Biochemist: A lone tryptophan sits beside a cluster of phenylalanines at this site on probable cold shock protein A.

The target sequence is: MPQGTVKWFNEEKGFGFITPDDGGKDLFVHFSAITGSTGFRTLQENQRVQFEVQASDRGPQAASVSVI

The starting nanobody is: QVQLQESGGGLVQAGGSLRLSCTTSGFTLEVLSDSWFRQAPGEEREFVGAINAGGDFTDYADSVEGRFTISRDNAKNTFYLQMNSLKTEDTAVYYCARLVLLGDYFSPDSIEEVWGQGTQVTVSS

The predicted pose of the binder on its target:
């Protein structure tokens, strides 16, 4: 699975961006894509994550995001 | 411009229920999520719950999970917070918020969050 580092995540807005390890564009991540949590779904700046990439008309976005 | 207005707040006894409504209006290209937050006196605003654009995913704070339910009625441009089994700790001003995409592509500059003015919920013992 692709891996990357959380660039930033805004807890109030419920979205942020991930910098992929492979040098691709920063990926949009919505809180609904975060897995492995039983409560408030959030990420922290500089967290290491694994994810899938989903294409969309609005550009690629992260899916199935989990902290590693 | 997108506008949000909460309604349905008030006084309720512990163990009771309330349903909050957030009526939305104005132009938007795409809704990304709808959410509820609350703020008790002397505390920071906290996340209560959210529903995604498709309506098939919801997320709740641990403190309200199992008691609160978010739903949406697109025909009425309204989303809701059903609050059951209310506790005195649920006393707060409740705010609705909507995350919208205003541009063609995901970017920090094209994503905006819009807030309502808040409605008071008071749970008495």
């Amino acid at each position: 699975m692709p891996q990357g580092t959380v660039k930033w995540f805004n807890e109030e807005k419920g979205f942020g961006f991930i910098t992929p390890d492979d040098g691709g564009k920063d990926l949009f991540v919505h809180f609904s894509a975060i897995t492995g949590s039983t409560g408030f779904r959030t990420l922290q700046e500089n967290q290491r994550v694994q994810f899938e990439v989903q294409a969309s008309d609005r550009g690629p976005q992260a899916a199935s995001v989990s902290v590693i | 411009q997108v506008q949000l207005q909460e309604s349905g707040g008030g006084l309720v006894q512990a163990g009771g229920s309330l349903r909050l409504s957030c009526t939305t209006s104005g132009f938007t290209l795409e809704v990304l999520s709808d959410s509820w937050f609350r703020q008790a006196p002397g505390e920071e605003r906290e996340f209560v719950g959210a529903i995604n654009a498709g309506g098939d995913f919801t997320d709740y704070a641990d403190s309200v999970e199992g008691r609160f339910t978010i739903s949406r009625d697109n025909a009425k441009n309204t989303f809701y917070l059903q609050m059951n089994s209310l506790k005195t700790e649920d006393t707060a001003v409740y705010y609705c918020a909507r995350l919208v995409l205003l541009g063609d592509y995901f970017s920090p500059d094209s994503i905006e969050e819009v807030w309502g003015q808040g409605t008071q919920v008071t749970v008495s013992s």

How do they meet?

Structural biologist: Every structure and outcome here is a computed prediction, plausible but untested by measurement. The binder's CDR3 covers target W8, F15, F17, F28 and R58, while CDR2 meets target F31, S32 and R41. Numbering runs sequentially along each chain, not by an antibody scheme.

Biochemist: Binder L29, in CDR1, has no stable contact with the target. What's the likely effect of L29F?

Structural biologist: Likely no real change. The phenylalanine finds no partner either, and although binder S33 and W115 lose contacts, the starting design remains the current lead.

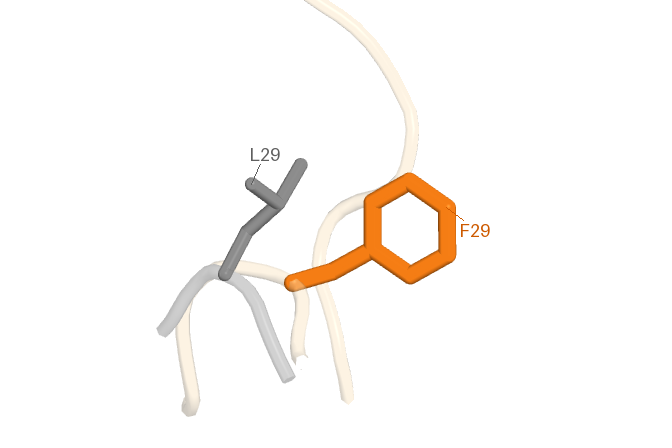
L29F is shown with the old side chain gray and the new one orange; target residues, blue in close-ups, are too distant to appear. Dashes in these pictures mark polar contacts in a single prediction; the text follows the consensus of the predictions, so the two can differ.

Biochemist: In CDR3, F106 touches target F28, R58 and Q61, with a backbone hydrogen bond to R58. Is F106Y a gain, loss, or wash?

Structural biologist: A predicted gain, making this the current lead. Y106 moves to target K25, G59 and P60, while binder Y105 takes over F28 and the backbone bond, and binder D104 meets R58. The added hydroxyl may favor this shifted arrangement, which spreads two rings across more of the target.

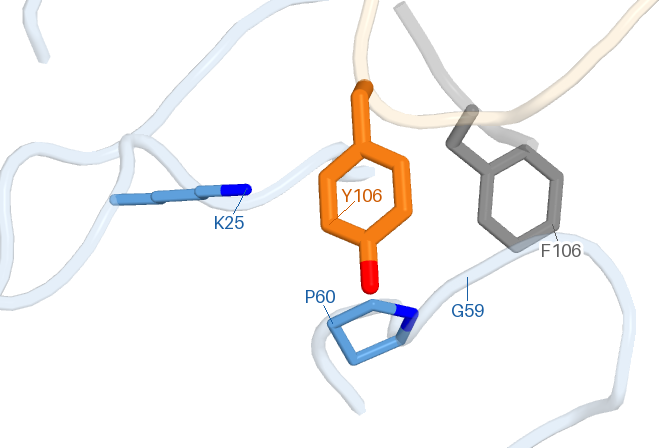
F106Y is shown with target K25, G59 and P60, the old binder overlaid on the new pose.

Biochemist: Binder D104 and Y105 both lean on target R58, and Y105 also on F28 and G59. In the model, does D104Y+Y105R tighten or loosen the complex?

Structural biologist: It loosens the modelled complex greatly. Y104 only grazes R58, R105 touches R58 alone, and binder Y106 slides back to F28. Replacing a ring with a positive charge beside an arginine probably hurts, though the two mutations aren't separated.

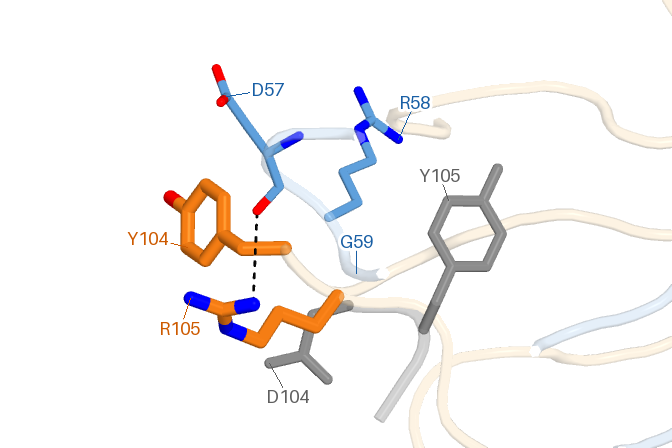
D104Y+Y105R is shown with target D57, R58 and G59, the old binder overlaid on the new pose.

Biochemist: Binder L29 now brushes target R58, and E113 in CDR3 lies against target K13, near E12. Does L29F+E113L weaken or strengthen the grip?

Structural biologist: It strengthens the predicted grip, and both mutations join the current lead. F29 has no lasting contact, and L113 just skims K13. Since L29F alone is neutral in the starting design, the likely benefit is removing a negative charge beside target E12.

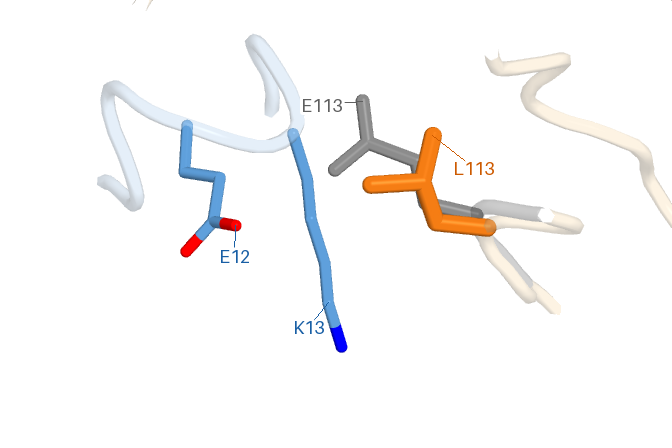
E113L is shown with target E12 and K13.

Biochemist: Binder Y105 covers target F28, R58, G59 and Q61, and Y106 covers K25, G59 and P60. What should Y105S+Y106F do?

Structural biologist: Likely cause a large loss in binding. S105 hardly reaches R58, and F106 takes over F28, Q61 and the backbone bond. One ring apparently cannot do the work of two.

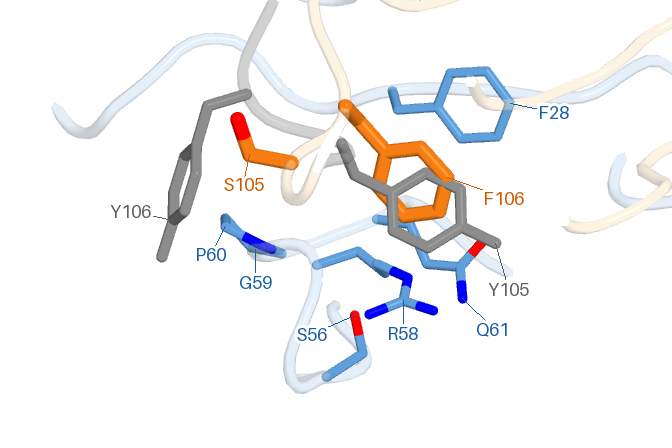
Y105S+Y106F is shown with target F28, R58, P60 and Q61, the old binder overlaid on the new pose.

Biochemist: S33 in CDR1 hydrogen-bonds to target H30, and F57 in CDR2 rests on target S32 and R41. Quick check on S33W+F57L: gain, loss, or wash?

Structural biologist: A computed loss. The binder shifts: W33 lies on target F28 and H30 and hydrogen-bonds to Q61, L57 moves to Q54 and Q61, and framework contacts with target E12 and F40 disappear. Tryptophan's bulk may force the move, but either mutation could contribute.

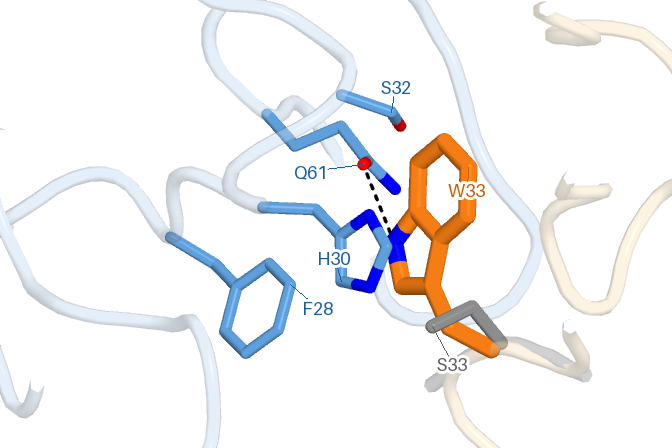
S33W is shown with target F28, H30, S32 and Q61, the old binder overlaid on the new pose.

Biochemist: With binder F57 on target S32 and R41, and CDR3's L101 on target R58, does F57Y+L101D tighten or loosen the modelled complex?

Structural biologist: It loosens it sharply in the model. Y57 adds target F31 and a hydrogen bond to R41, and D101 forms a salt bridge with R58. But binder Y105 leaves F28 and binder S33 loses its bond to H30, so the new polar contacts seem not to repay the disruption.

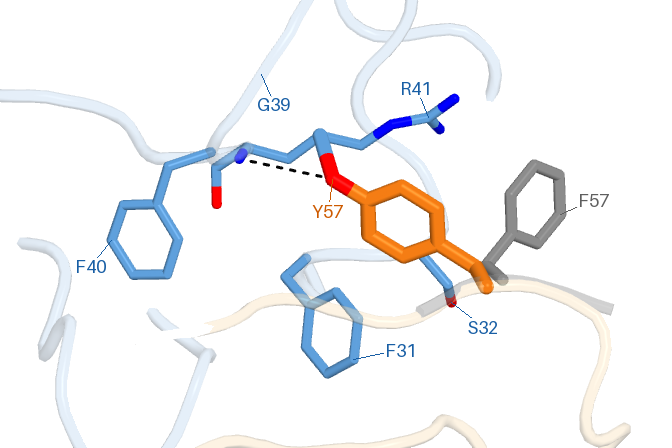
F57Y is shown with target F31, S32, F40 and R41.

Biochemist: E30 in CDR1 forms a salt bridge with target R58, and binder L113 skims target K13. Is the grip weaker or stronger with E30L+L113G?

Structural biologist: Much weaker, by prediction. L30 touches R58 but cannot pair with its charge, and G113 scarcely meets K13. Binder Y105 loses F28, and binder D59 its salt bridge to target R41. Lost charge pairing and glycine's flexibility are both plausible causes.

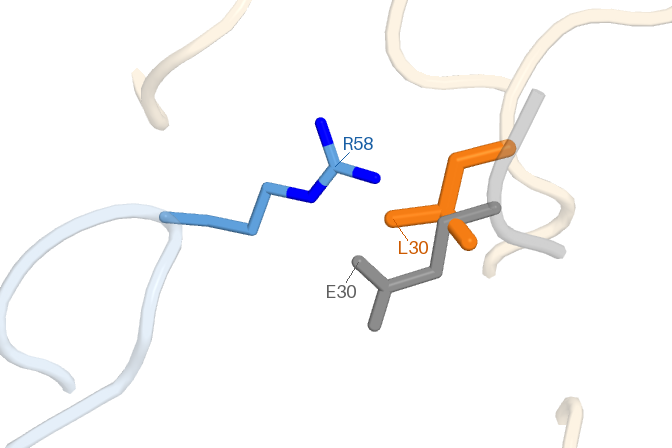
E30L is shown with target R58.

Biochemist: Binder Y105 spans target F28, R58, G59 and Q61. What's the likely effect of Y105V?

Structural biologist: Likely a large loss in binding. Valine retains only R58, without the backbone bond, and is probably too short to span this surface.

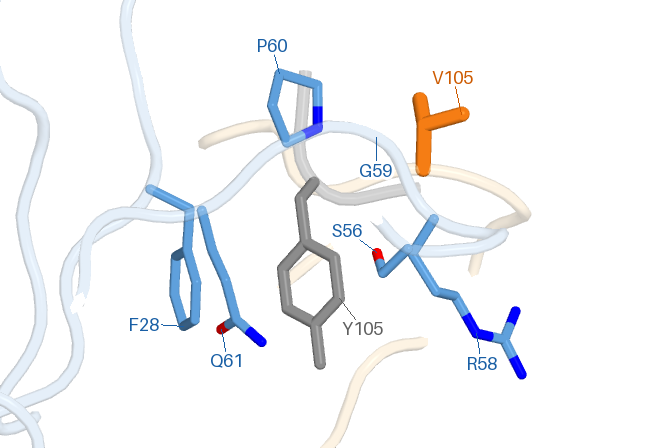
Y105V is shown with target F28, R58, G59 and Q61.

Biochemist: And Y105L, starting from those same contacts: gain, loss, or wash?

Structural biologist: A large predicted loss. Leucine keeps all four partners and the backbone bond, so the contacts don't explain it. Perhaps a flat ring fits against target F28 and R58 better than a branched chain.

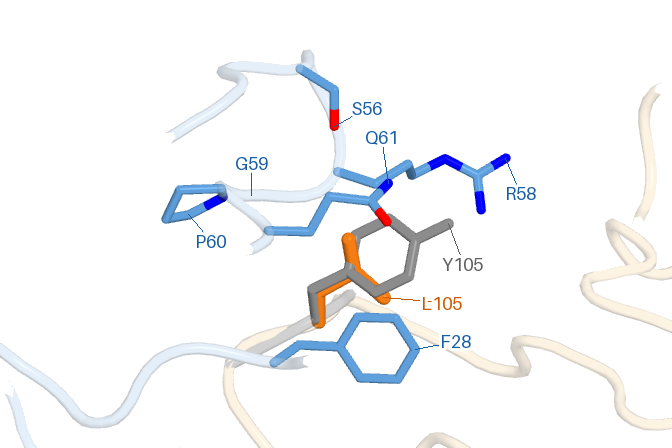
Y105L is shown with target F28, R58, G59 and Q61.

Biochemist: L99 in CDR3 sits against target K13 and F15. Does L99F tighten or loosen the complex?

Structural biologist: It is predicted to loosen it severely. This mutant has no reliable placement on the target, so its contacts can't be read. The ring may simply be too large for the space.

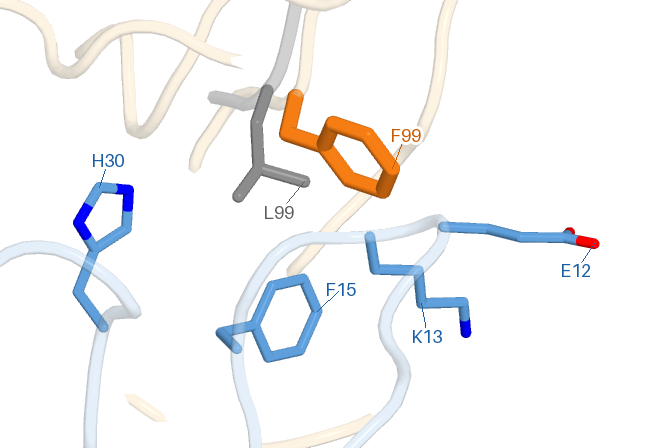
L99F is shown with target E12, K13, F15 and H30.

Biochemist: Binder F57 contacts target S32 and R41. Does F57I weaken or strengthen the hold?

Structural biologist: It strengthens the computed hold, and this mutant becomes the current lead. I57 keeps both partners, while binder S33 gains target F31. A more compact hydrophobic side chain may let the neighboring loops settle closer.

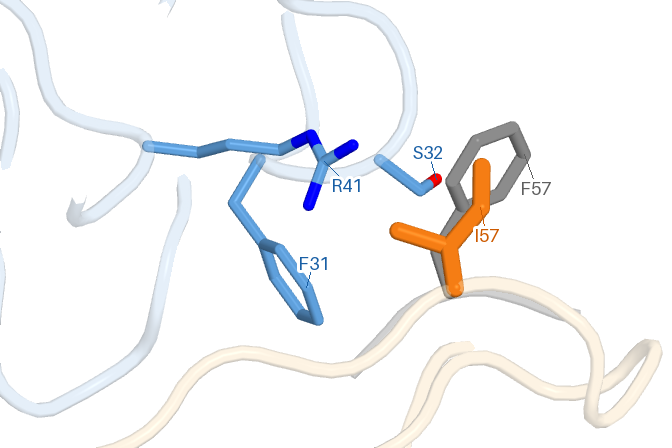
F57I is shown with target F31, S32 and R41.

Biochemist: The binder's L32, in CDR1, touches target F28. What is expected of L32Y?

Structural biologist: Likely a large drop in binding. Y32 reaches target F28 and H30, but binder Y105 yields F28 and the backbone bond to Y106. The larger residue probably crowds CDR3 out of its arrangement.

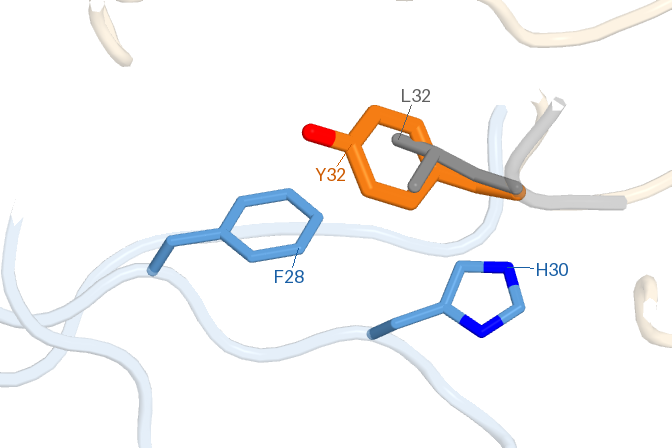
L32Y is shown with target F28 and H30.

Biochemist: Binder Y106 lies on target K25, G59 and P60. Is the reversion Y106F a gain, loss, or wash?

Structural biologist: A predicted loss. F106 returns to target F28, R58 and Q61, and CDR2 loses a hydrogen bond and a salt bridge to target R41. That supports the idea that the hydroxyl helps position CDR3.

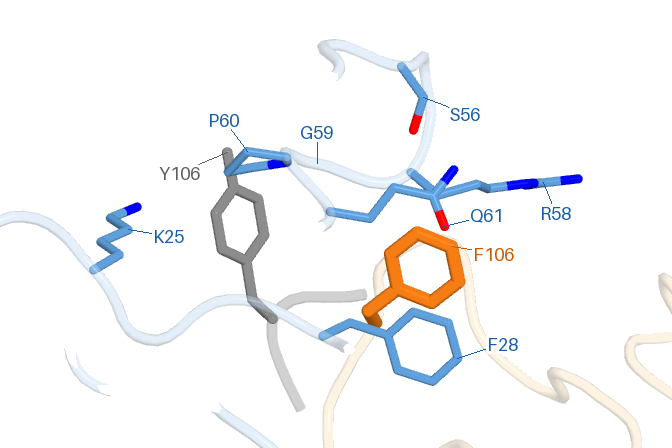
Y106F is shown with target K25, F28, R58, P60 and Q61.

Biochemist: Binder I57 rests on target S32 and R41. Does I57Y make the complex tighter or looser?

Structural biologist: Looser, in the model. Tyrosine has the same partners, so the contacts offer no explanation, though isoleucine's advantage over both rings suggests a better fit in shape.

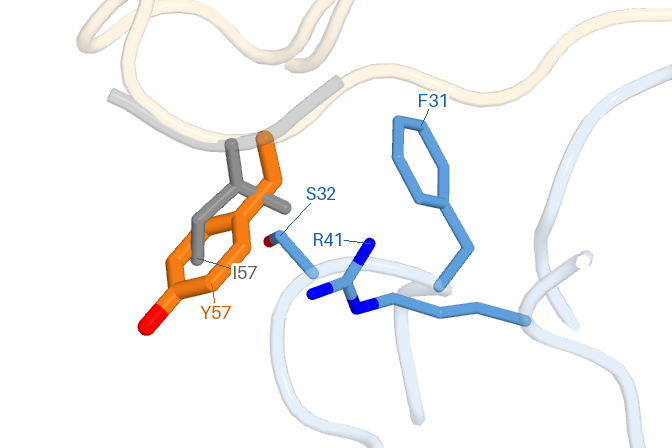
I57Y is shown with target F31, S32 and R41.

Biochemist: In the current lead, Y105 still covers target F28, R58, G59 and Q61, and also hydrogen-bonds to Q61. Does Y105L weaken or strengthen the grip here?

Structural biologist: It greatly weakens the predicted grip. L105 keeps the backbone bond but loses G59 and the bond to Q61, while binder Y106 swings from target K25 toward F17 and F28. Again, hydrophobicity alone seems no substitute for tyrosine.

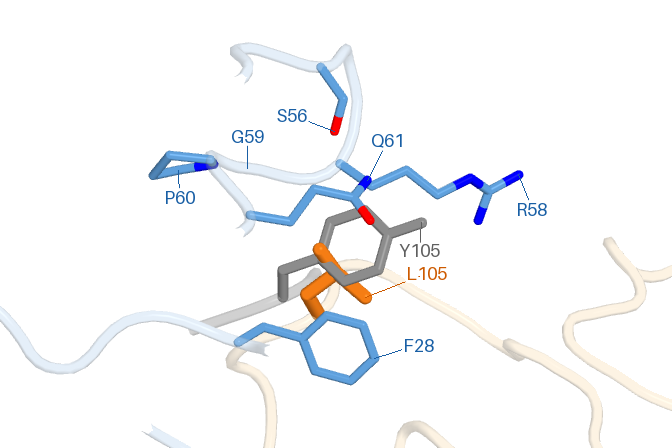
Y105L is shown with target F28, R58, G59 and Q61.

Biochemist: Binder L101 lies along target R58. What's the likely effect of L101E?

Structural biologist: Likely a loss in binding. E101 touches R58 without forming a salt bridge, and binder Y106 displaces Y105 from F28. As with the aspartate mutant, an acid here may unsettle the loop.

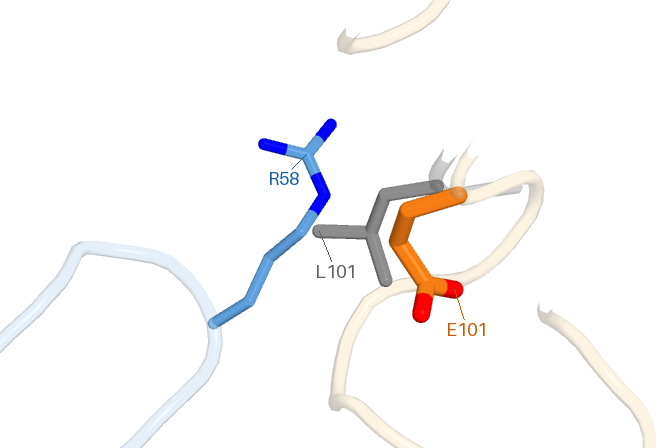
L101E is shown with target R58.

Biochemist: L102 in CDR3 makes no persistent target contact. Is L102S a gain, loss, or wash?

Structural biologist: A large computed loss. Serine has no steady partner either, yet binder Y106 shifts toward target F17, binder P108 leaves target W8, and CDR2 loses bonds to R41. The leucine may support CDR3's shape.

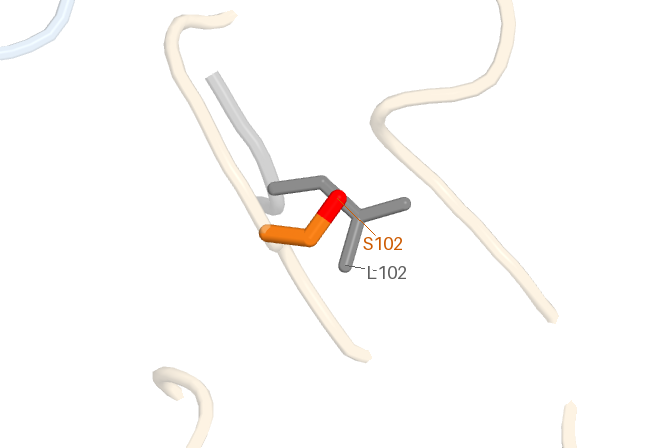
L102S is shown, with no target residue near enough to draw.

Biochemist: Which design comes out best overall?

Structural biologist: The one carrying L29F+F57I+F106Y+E113L, which is predicted to bind far better than the start and has a confidently modelled interface.

Its sequence is: QVQLQESGGGLVQAGGSLRLSCTTSGFTFEVLSDSWFRQAPGEEREFVGAINAGGDITDYADSVEGRFTISRDNAKNTFYLQMNSLKTEDTAVYYCARLVLLGDYYSPDSIELVWGQGTQVTVSS

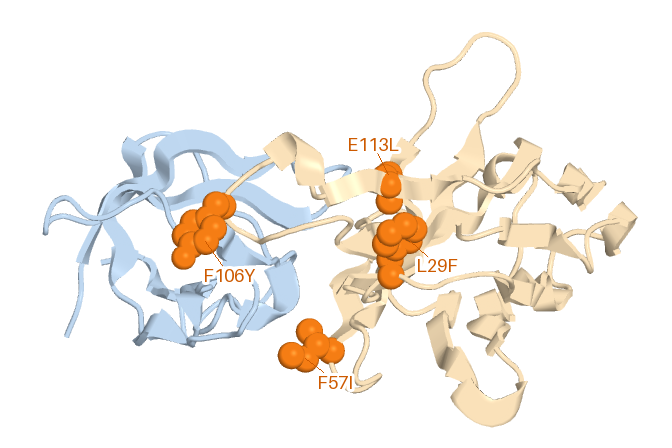
The whole final complex is shown with the target pale blue, the binder pale orange and the side chains that differ from the start as orange spheres.

Biochemist: So what does this target want from a binder?

Structural biologist: The predictions favor two adjacent tyrosines in CDR3: Y105 on target F28, bonded to Q61 and the backbone of R58, and Y106 on target K25, G59 and P60. Hydrophobic L99, P108 and I111 cover the target's aromatic patch around W8, F15 and F17. In CDR2, they favor compact I57 beside target S32, with D59 pairing with R41. Binder position 113 seems better as leucine than as an acid near target E12, and leucines at 101 and 102 appear to keep CDR3 in place.

The predictions argue against aromatic bulk at binder positions 32, 57 and 99, and possibly 33, against acids at 101, and against replacing either tyrosine. A new salt bridge or hydrogen bond is unlikely to help if it comes at the cost of pulling binder Y105 off target F28.